Designing a nanobody against a bacterial coiled coil domain-containing protein

Target sequence: MEKKDAYVVKMQAKLDEWSADIDRLEAKAKNAKADAQINYREQIEELQARRKLARERLMKMRESGTDAWADLKTGFEQAVDSLGDAIKAAKSRF

Starting nanobody (residues are numbered sequentially along each chain): QVQLQESGGGLVQAGGSLRLSCAASGSTSRIIAMGWYRQAPGKQREFVAISARTRILYAGSVKGRFTISRDNAKNTVYLQMNSLEPEDTAVYYCNVLGYGRDYWGQGTQVTVSA

Folding the sequences together gives this model.
């Protein structure tokens, strides 16, 4: 139980930091020239979708019992890795 | 790339106190959370305490006896351990969550004699 709670606290903090990065990228995209805004908007929408998936999986793991959360952890970590990679790629382009 | 340096472990009698320190260096601008875990011989590593943003969480076995704190100017996390019991004997590990990955210290031994 305490192992799950500590993991969830740590991962929520990680997603919050990444969410702040997505918000900064979105602000940057709104200031772009019109011909670039469509491409940036599509990239921001993808980041937002990946963030939503990661948050949903974290919530499901948080709500699970002690025995079930380990099974959910693998899917959550895949979503986190995917989101992290996408943010890194977006930061290099914007 | 964060390097961690733990200190403050040692031998103490039951009822005594120790203060552990863990200083982070390197790429420290993106530290998200800092915390402490411990591992007794033959047992799994277990959570002790974590400080993430404004949230602090303790393991039930140490709540009320241990206090985690941070000095953000020095990128250092502390663990004040009071009312130590022999069951607290373990190697204590600093854990730091950076932007992309976790970092672990080498560990510092805490031994509490009866």
């Amino acid at each position: 139980m305490e192992k799950k709670d500590a993991y969830v606290v740590k991962m929520q903090a990680k997603l919050d930091e990444w969410s702040a990065d997505i918000d900064r990228l979105e602000a940057k995209a709104k200031n772009a020239k019109a011909d670039a805004q469509i491409n940036y908007r599509e990239q921001i929408e993808e980041l937002q979708a990946r963030r939503k998936l990661a948050r949903e999986r974290l919530m499901k793991m948080r709500e699970s019992g002690t025995d079930a959360w380990a099974d959910l952890k693998t899917g959550f970590e895949q979503a986190v890795d995917s989101l992290g990679d996408a943010i890194k790629a977006a930061k290099s382009r914007f | 790339q964060v390097q961690l340096q733990e200190s403050g472990g040692g031998l103490v009698q039951a009822g005594g106190s120790l203060r552990l320190s863990c200083a982070a260096s390197g790429s420290t601008s993106r530290i998200i959370a800092m915390g402490w875990y411990r591992q007794a011989p033959g047992k799994q590593r277990e959570f002790v305490a974590i400080s993430a943003r404004t949230r602090i969480l303790y393991a039930g076995s140490v709540k009320g006896r241990f206090t985690i704190s941070r000095d953000n100017a020095k990128n250092t996390v502390y663990l004040q351990m009071n009312s130590l019991e022999p069951e607290d004997t373990a190697v204590y590990y600093c854990n730091v969550l950076g932007y992309g990955r976790d970092y672990w210290g080498q560990g510092t031994q805490v031994t509490v004699s009866a």

The structures and binding effects described here are all predicted by computation, not measured.

The nanobody's Arg55, in CDR2, sits near the like-charged Arg62 of the target. What does Arg55→Leu do?

Result: Predicted binding is weaker, and the starting design remains the parent. Leucine removes a possible repulsion, but the complex cannot be modelled reliably, leaving no contacts to explain the loss.

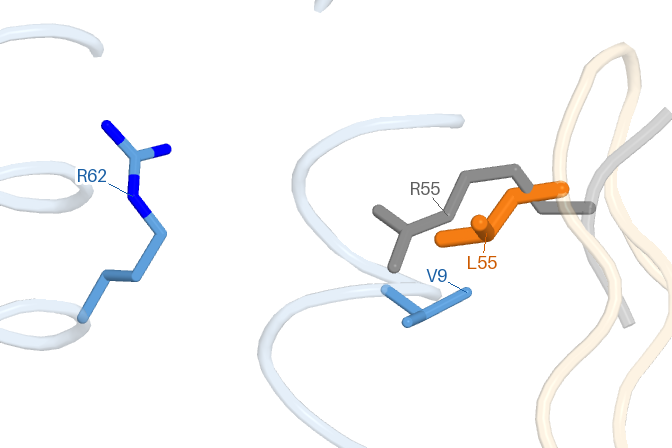
Arg55→Leu near target Val9 and Arg62, with the old side chain gray, the new one orange and target residues blue. Dashes in these pictures mark polar contacts in a single prediction; a bond that most other predictions lack is treated as absent in the text.

Tyr99, in CDR3, rests against target Trp18 and Asp21 and hydrogen-bonds to Asp21. How does a design with Tyr99→Phe fare?

Result: Predicted binding is reduced, with no dependable placement of the nanobody. Phenylalanine keeps the ring but lacks the hydroxyl, so the hydrogen bond probably matters.

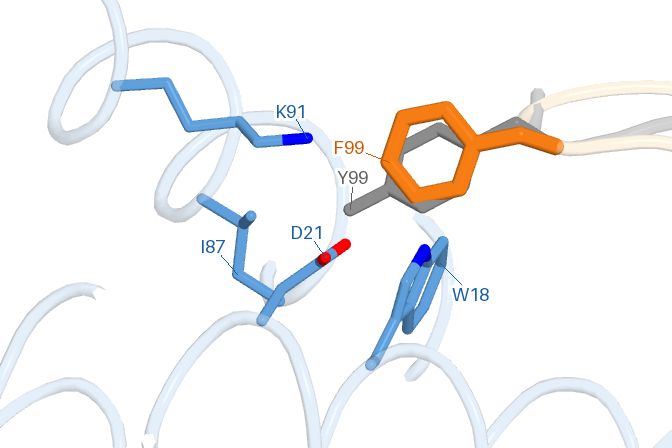
Tyr99→Phe with target Trp18, Asp21, Ile87 and Lys91.

Gly98, also in CDR3, makes no lasting contact with the target. What follows from Gly98→Arg?

Result: The design has weaker predicted binding and an uncertain pose. The loop may need glycine's flexibility or small size, though no contact shows this.

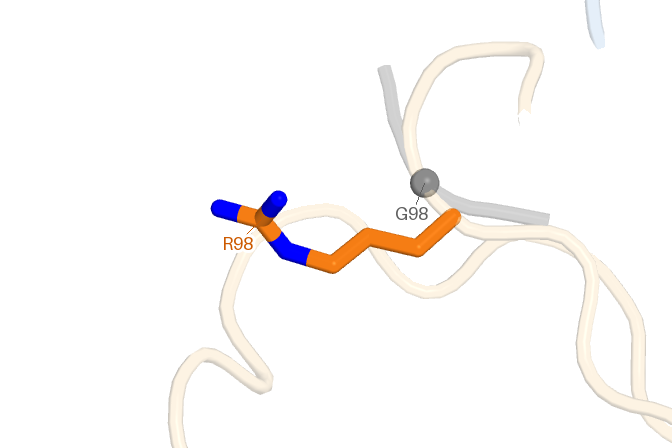
Gly98→Arg, with no target residue close enough to draw.

In CDR2, Arg53 lies against target Glu17 and forms a salt bridge with it, while Arg55 is near target Arg62. What happens with Arg53→Tyr and Arg55→Glu together?

Result: Predicted binding is reduced, and no convincing complex emerges. Losing the salt bridge could outweigh any attraction between Glu55 and target Arg62, but the mutations cannot be judged separately.

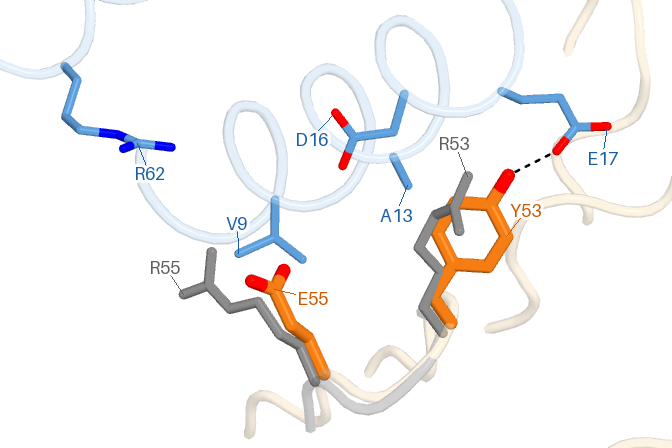
Arg53→Tyr and Arg55→Glu with target Val9, Ala13, Asp16, Glu17 and Arg62.

Ile32, in CDR1, nestles against target Ala13, Lys14 and Glu17. What is the effect of Ile32→Gln?

Result: Predicted binding is weaker, and the nanobody's position is unclear. Alanine and the carbon stretches of lysine and glutamate offer a nonpolar patch that likely suits isoleucine better than an amide.

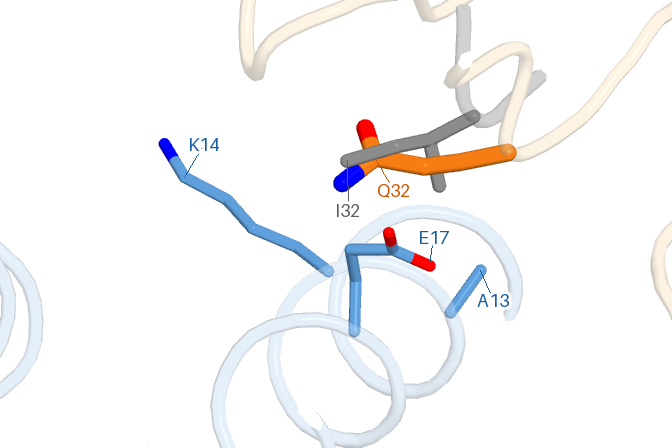
Ile32→Gln with target Ala13, Lys14 and Glu17.

Arg30, in CDR1, forms a salt bridge with target Asp21 near the positive Arg24 and Lys91, and Tyr99 touches target Trp18 and Asp21. How does Arg30→Phe with Tyr99→Leu compare with the parent?

Result: This pair reduces predicted binding and gives no trustworthy pose. Neither new side chain can hydrogen-bond to Asp21, but the blame cannot be assigned to either one.

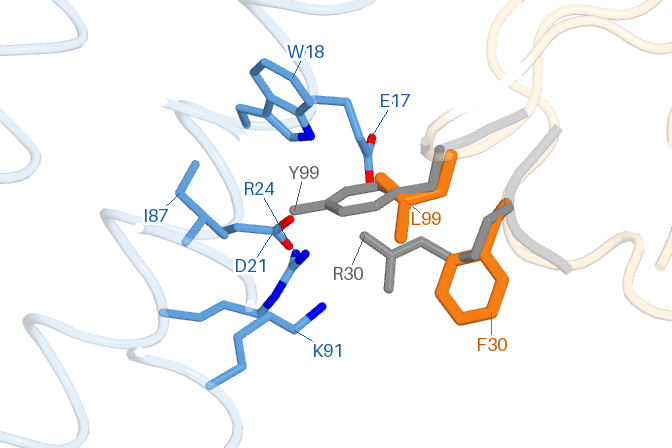
Arg30→Phe and Tyr99→Leu with target Glu17, Trp18, Asp21, Arg24, Ile87 and Lys91.

Ile32 covers target Ala13, Lys14 and Glu17, and Arg53 pairs with that same glutamate. What comes of Ile32→Phe plus Arg53→Lys?

Result: Predicted binding is weaker, with the interface unresolved. The ring may be too bulky for the patch, or lysine may pair less well with Glu17.

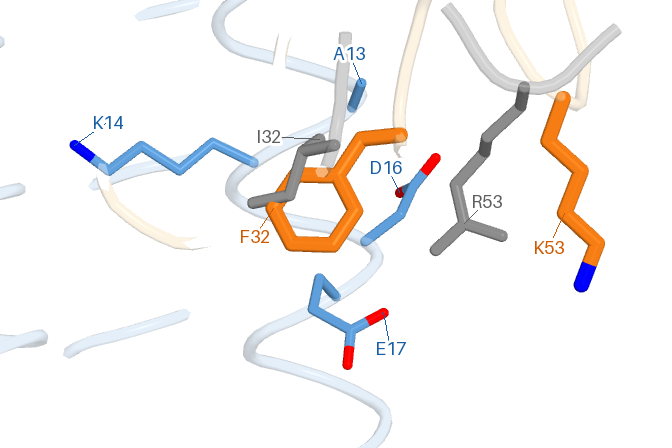
Ile32→Phe and Arg53→Lys with target Ala13, Lys14, Asp16 and Glu17.

Tyr99 meets target Trp18 and Asp21 through its side chain. What does Tyr99→Gly do?

Result: Predicted binding is reduced, and the modelled arrangement is doubtful. Glycine offers neither ring nor hydroxyl, presumably forfeiting both the packing and the hydrogen bond.

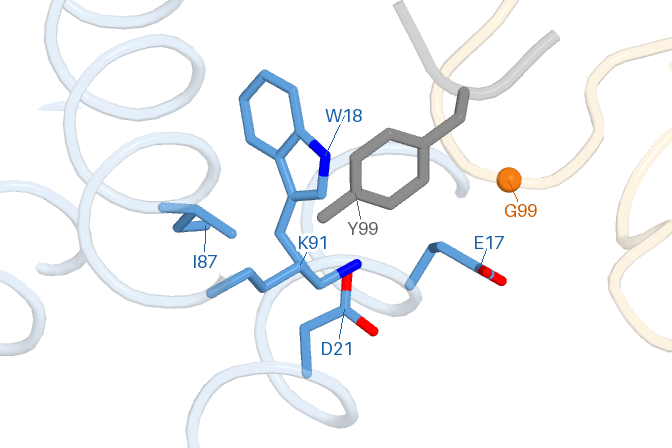
Tyr99→Gly with target Glu17, Trp18, Asp21, Ile87 and Lys91.

Arg30 has an attractive neighbor in target Asp21 and repulsive ones in Arg24 and Lys91. How does Arg30→Ser fare?

Result: The prediction is for weaker binding, without a settled pose. Serine removes attraction and repulsion alike, and the contacts do not reveal why the design suffers.

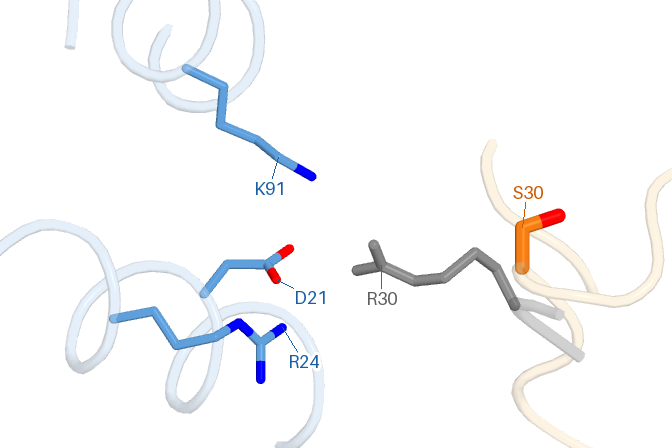
Arg30→Ser with target Asp21, Arg24 and Lys91.

Ile50 in CDR2 leans on target Lys10, and Asp102 in CDR3 forms a salt bridge with it. What happens with Ile50→Phe and Asp102→Ser?

Result: Predicted binding is reduced, and the nanobody cannot be placed with confidence. Crowding the lysine or removing its charge partner could each be responsible.

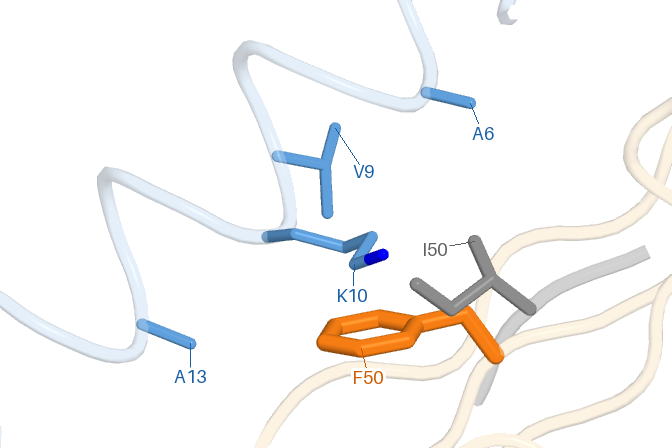
Ile50→Phe with target Ala6, Val9, Lys10 and Ala13.

Arg30 pairs with target Asp21, and Leu57, in CDR2, touches target Asp5. What is the effect of Arg30→Lys with Leu57→Phe?

Result: Although charge and hydrophobic character are preserved, predicted binding is weaker and the pose unreliable. Altered shape at either position might be the cause. The starting design is still the parent.

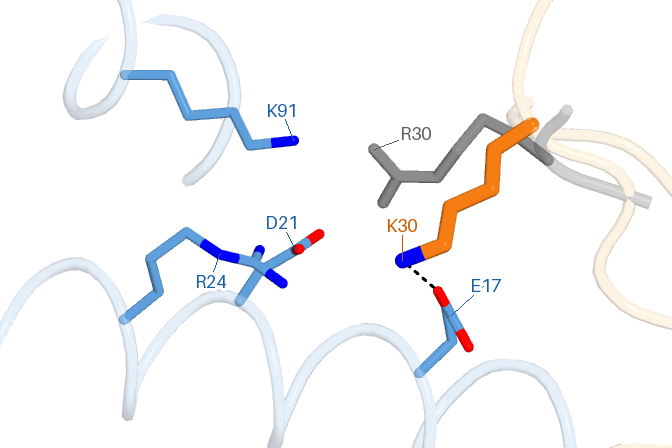
Arg30→Lys with target Glu17, Asp21, Arg24 and Lys91.

Arg30 sits among target Asp21, Arg24 and Lys91. What does reversing its charge with Arg30→Glu do?

Result: Predicted binding is improved, and this design becomes the parent. Glu30 has no persistent target contact, and the nanobody shifts. Its framework residues Tyr37, Gln44 and Phe47 gain contact with target Ala6, Lys3 and Val9, respectively. Its Ile32, Ile50 and Leu57 lose contact with target Ala13, Lys10 and Asp5.

Relief of repulsion is not a sufficient explanation, since serine removes the positive charge too. The benefit may come from the new pose, but the contacts leave this open.

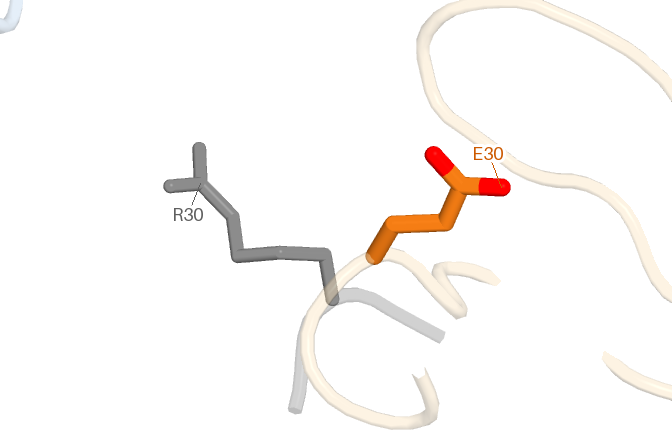
Arg30→Glu, with the old binder laid onto the new pose and no target residue close enough to draw.

Gly100, in CDR3, only grazes target Lys14 and Lys88. How does a design with Gly100→Trp fare?

Result: Predicted binding is much stronger, making this the new parent. Trp100 packs against target Trp18, Gly84, Ile87 and Lys88, and forms a backbone hydrogen bond with target Lys14. The pose shifts again, restoring the lost contacts of Ile32, Ile50 and Leu57 and giving up the recent framework gains. The broad ring probably anchors the loop by covering nonpolar surface between helical stretches of the target, where Gly84 leaves room.

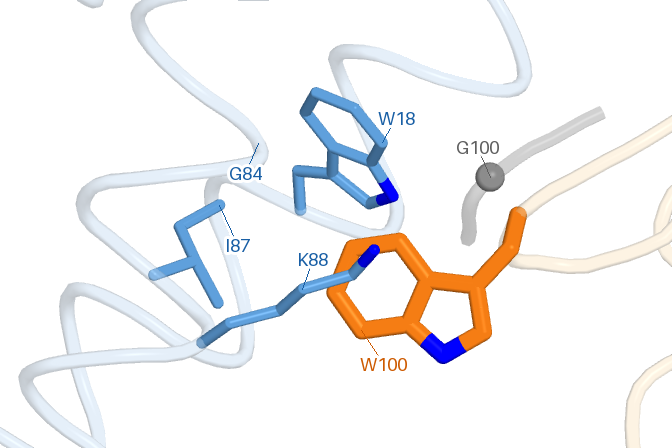
Gly100→Trp with target Trp18, Gly84, Ile87 and Lys88.

Leu97, in CDR3, lies against target Lys10. What follows from Leu97→Val?

Result: Predicted binding is essentially unchanged, and the parent keeps leucine. Valine still reaches Lys10, suggesting that either aliphatic side chain can support the lysine's carbon chain.

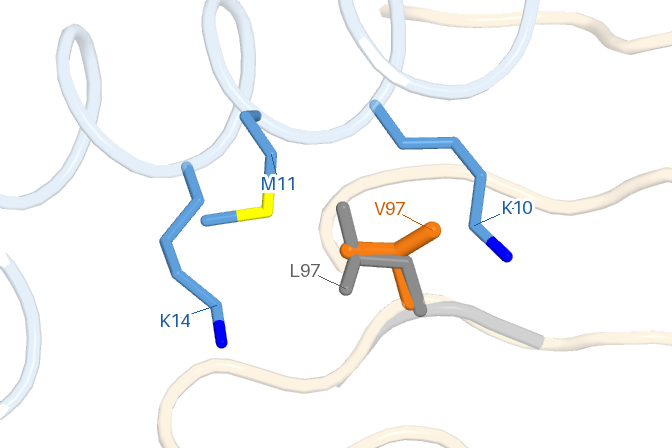
Leu97→Val with target Lys10, Met11 and Lys14.

In the current parent, Tyr99 contacts target Glu17, Trp18 and Asp21, with a backbone hydrogen bond to Trp18 and a hydrogen bond to Asp21. What does Tyr99→Phe do here?

Result: Predicted binding is sharply reduced, so tyrosine stays. Even with Trp100 present, no reliable complex is modelled. The hydroxyl again appears important, perhaps because it fixes the loop against Asp21.

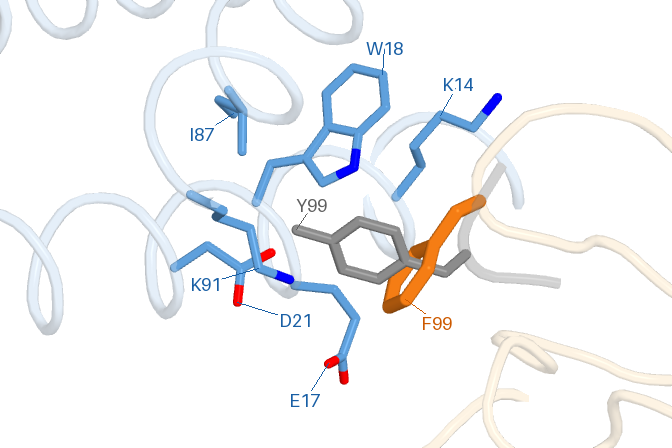
Tyr99→Phe with target Lys14, Glu17, Trp18, Asp21, Ile87 and Lys91.

The nanobody's Glu30 has no regular partner on the target, while its Asp102 pairs with target Lys10. What happens with Glu30→Arg and Asp102→Glu together?

Result: Predicted binding is stronger, and both mutations pass into the new parent. Arg30 lies against target Glu17 and forms salt bridges with Glu17 and Asp21, though it is again near Arg24 and Lys91. Glu102 keeps the salt bridge to target Lys10, and the nanobody's Tyr37 gains a hydrogen bond to that lysine.

Arginine may fit better with Trp100 holding the loop, or glutamate's extra length may position Lys10 better. Neither mutation is tested alone on this parent, so neither can take the credit.

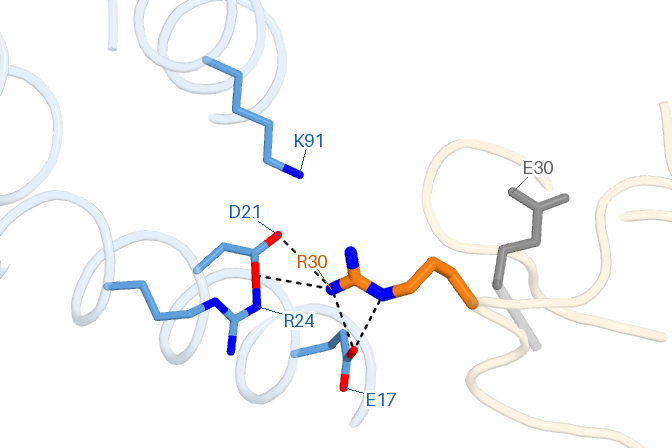
Glu30→Arg with target Glu17, Asp21, Arg24 and Lys91.

Trp100 contacts target Trp18, Gly84, Ile87 and Lys88. What is the effect of Trp100→Gly?

Result: Predicted binding is far weaker and the pose becomes uncertain, so the parent is retained. Arg30 and Glu102 do not compensate, which supports the idea that the tryptophan is an anchor.

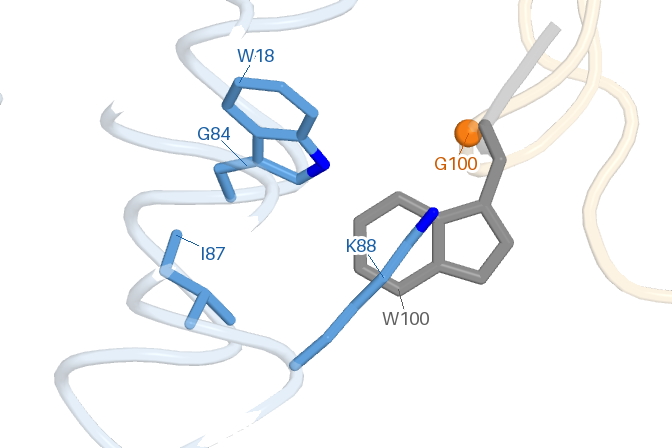
Trp100→Gly with target Trp18, Gly84, Ile87 and Lys88.

The best design overall carries Gly100→Trp and Asp102→Glu, with position 30 back at its original arginine. Its interface is confidently modelled, and its predicted binding is much stronger than the starting design's.

Final sequence: QVQLQESGGGLVQAGGSLRLSCAASGSTSRIIAMGWYRQAPGKQREFVAISARTRILYAGSVKGRFTISRDNAKNTVYLQMNSLEPEDTAVYYCNVLGYWREYWGQGTQVTVSA

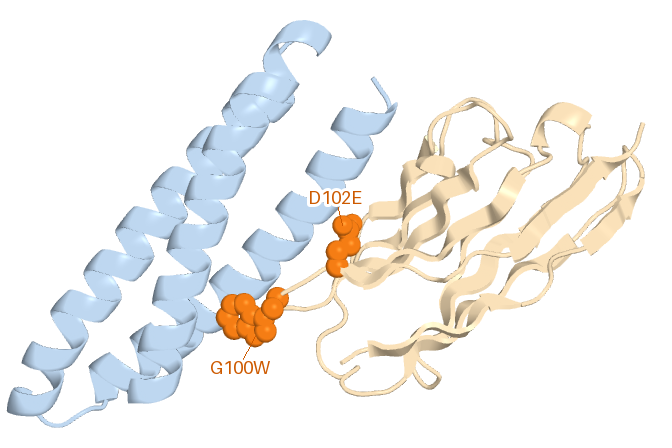
The final complex, with the target pale blue, the nanobody pale orange and side chains that differ from the start as orange spheres.

Against this target, the predictions most clearly favor neighboring aromatic residues in CDR3: tryptophan at nanobody position 100 to cover target Trp18, Gly84, Ile87 and Lys88, and tyrosine at 99 to pack against Trp18 and hydrogen-bond to Asp21 and Lys91. They disfavor glycine at either position, and phenylalanine at 99.

Around target Lys10, the favored design supplies an acidic side chain at 102, hydrogen bonds from Tyr37 and Asn95, and aliphatic packing from Ile50 and position 97, where leucine or valine serves. Its Ile32 covers target Ala13, Lys14 and Glu17, while its Arg53 and Arg30 meet the acidic patch of target Glu17 and Asp21, although the preference at 30 seems to depend on context.

The predictions also argue against serine at 30, glutamine at 32, leucine at 55 and arginine at 98, all tested only in the starting design. Phenylalanine at 30, 32, 50 or 57 appears only in unfavorable pairs, so the case against it is less certain.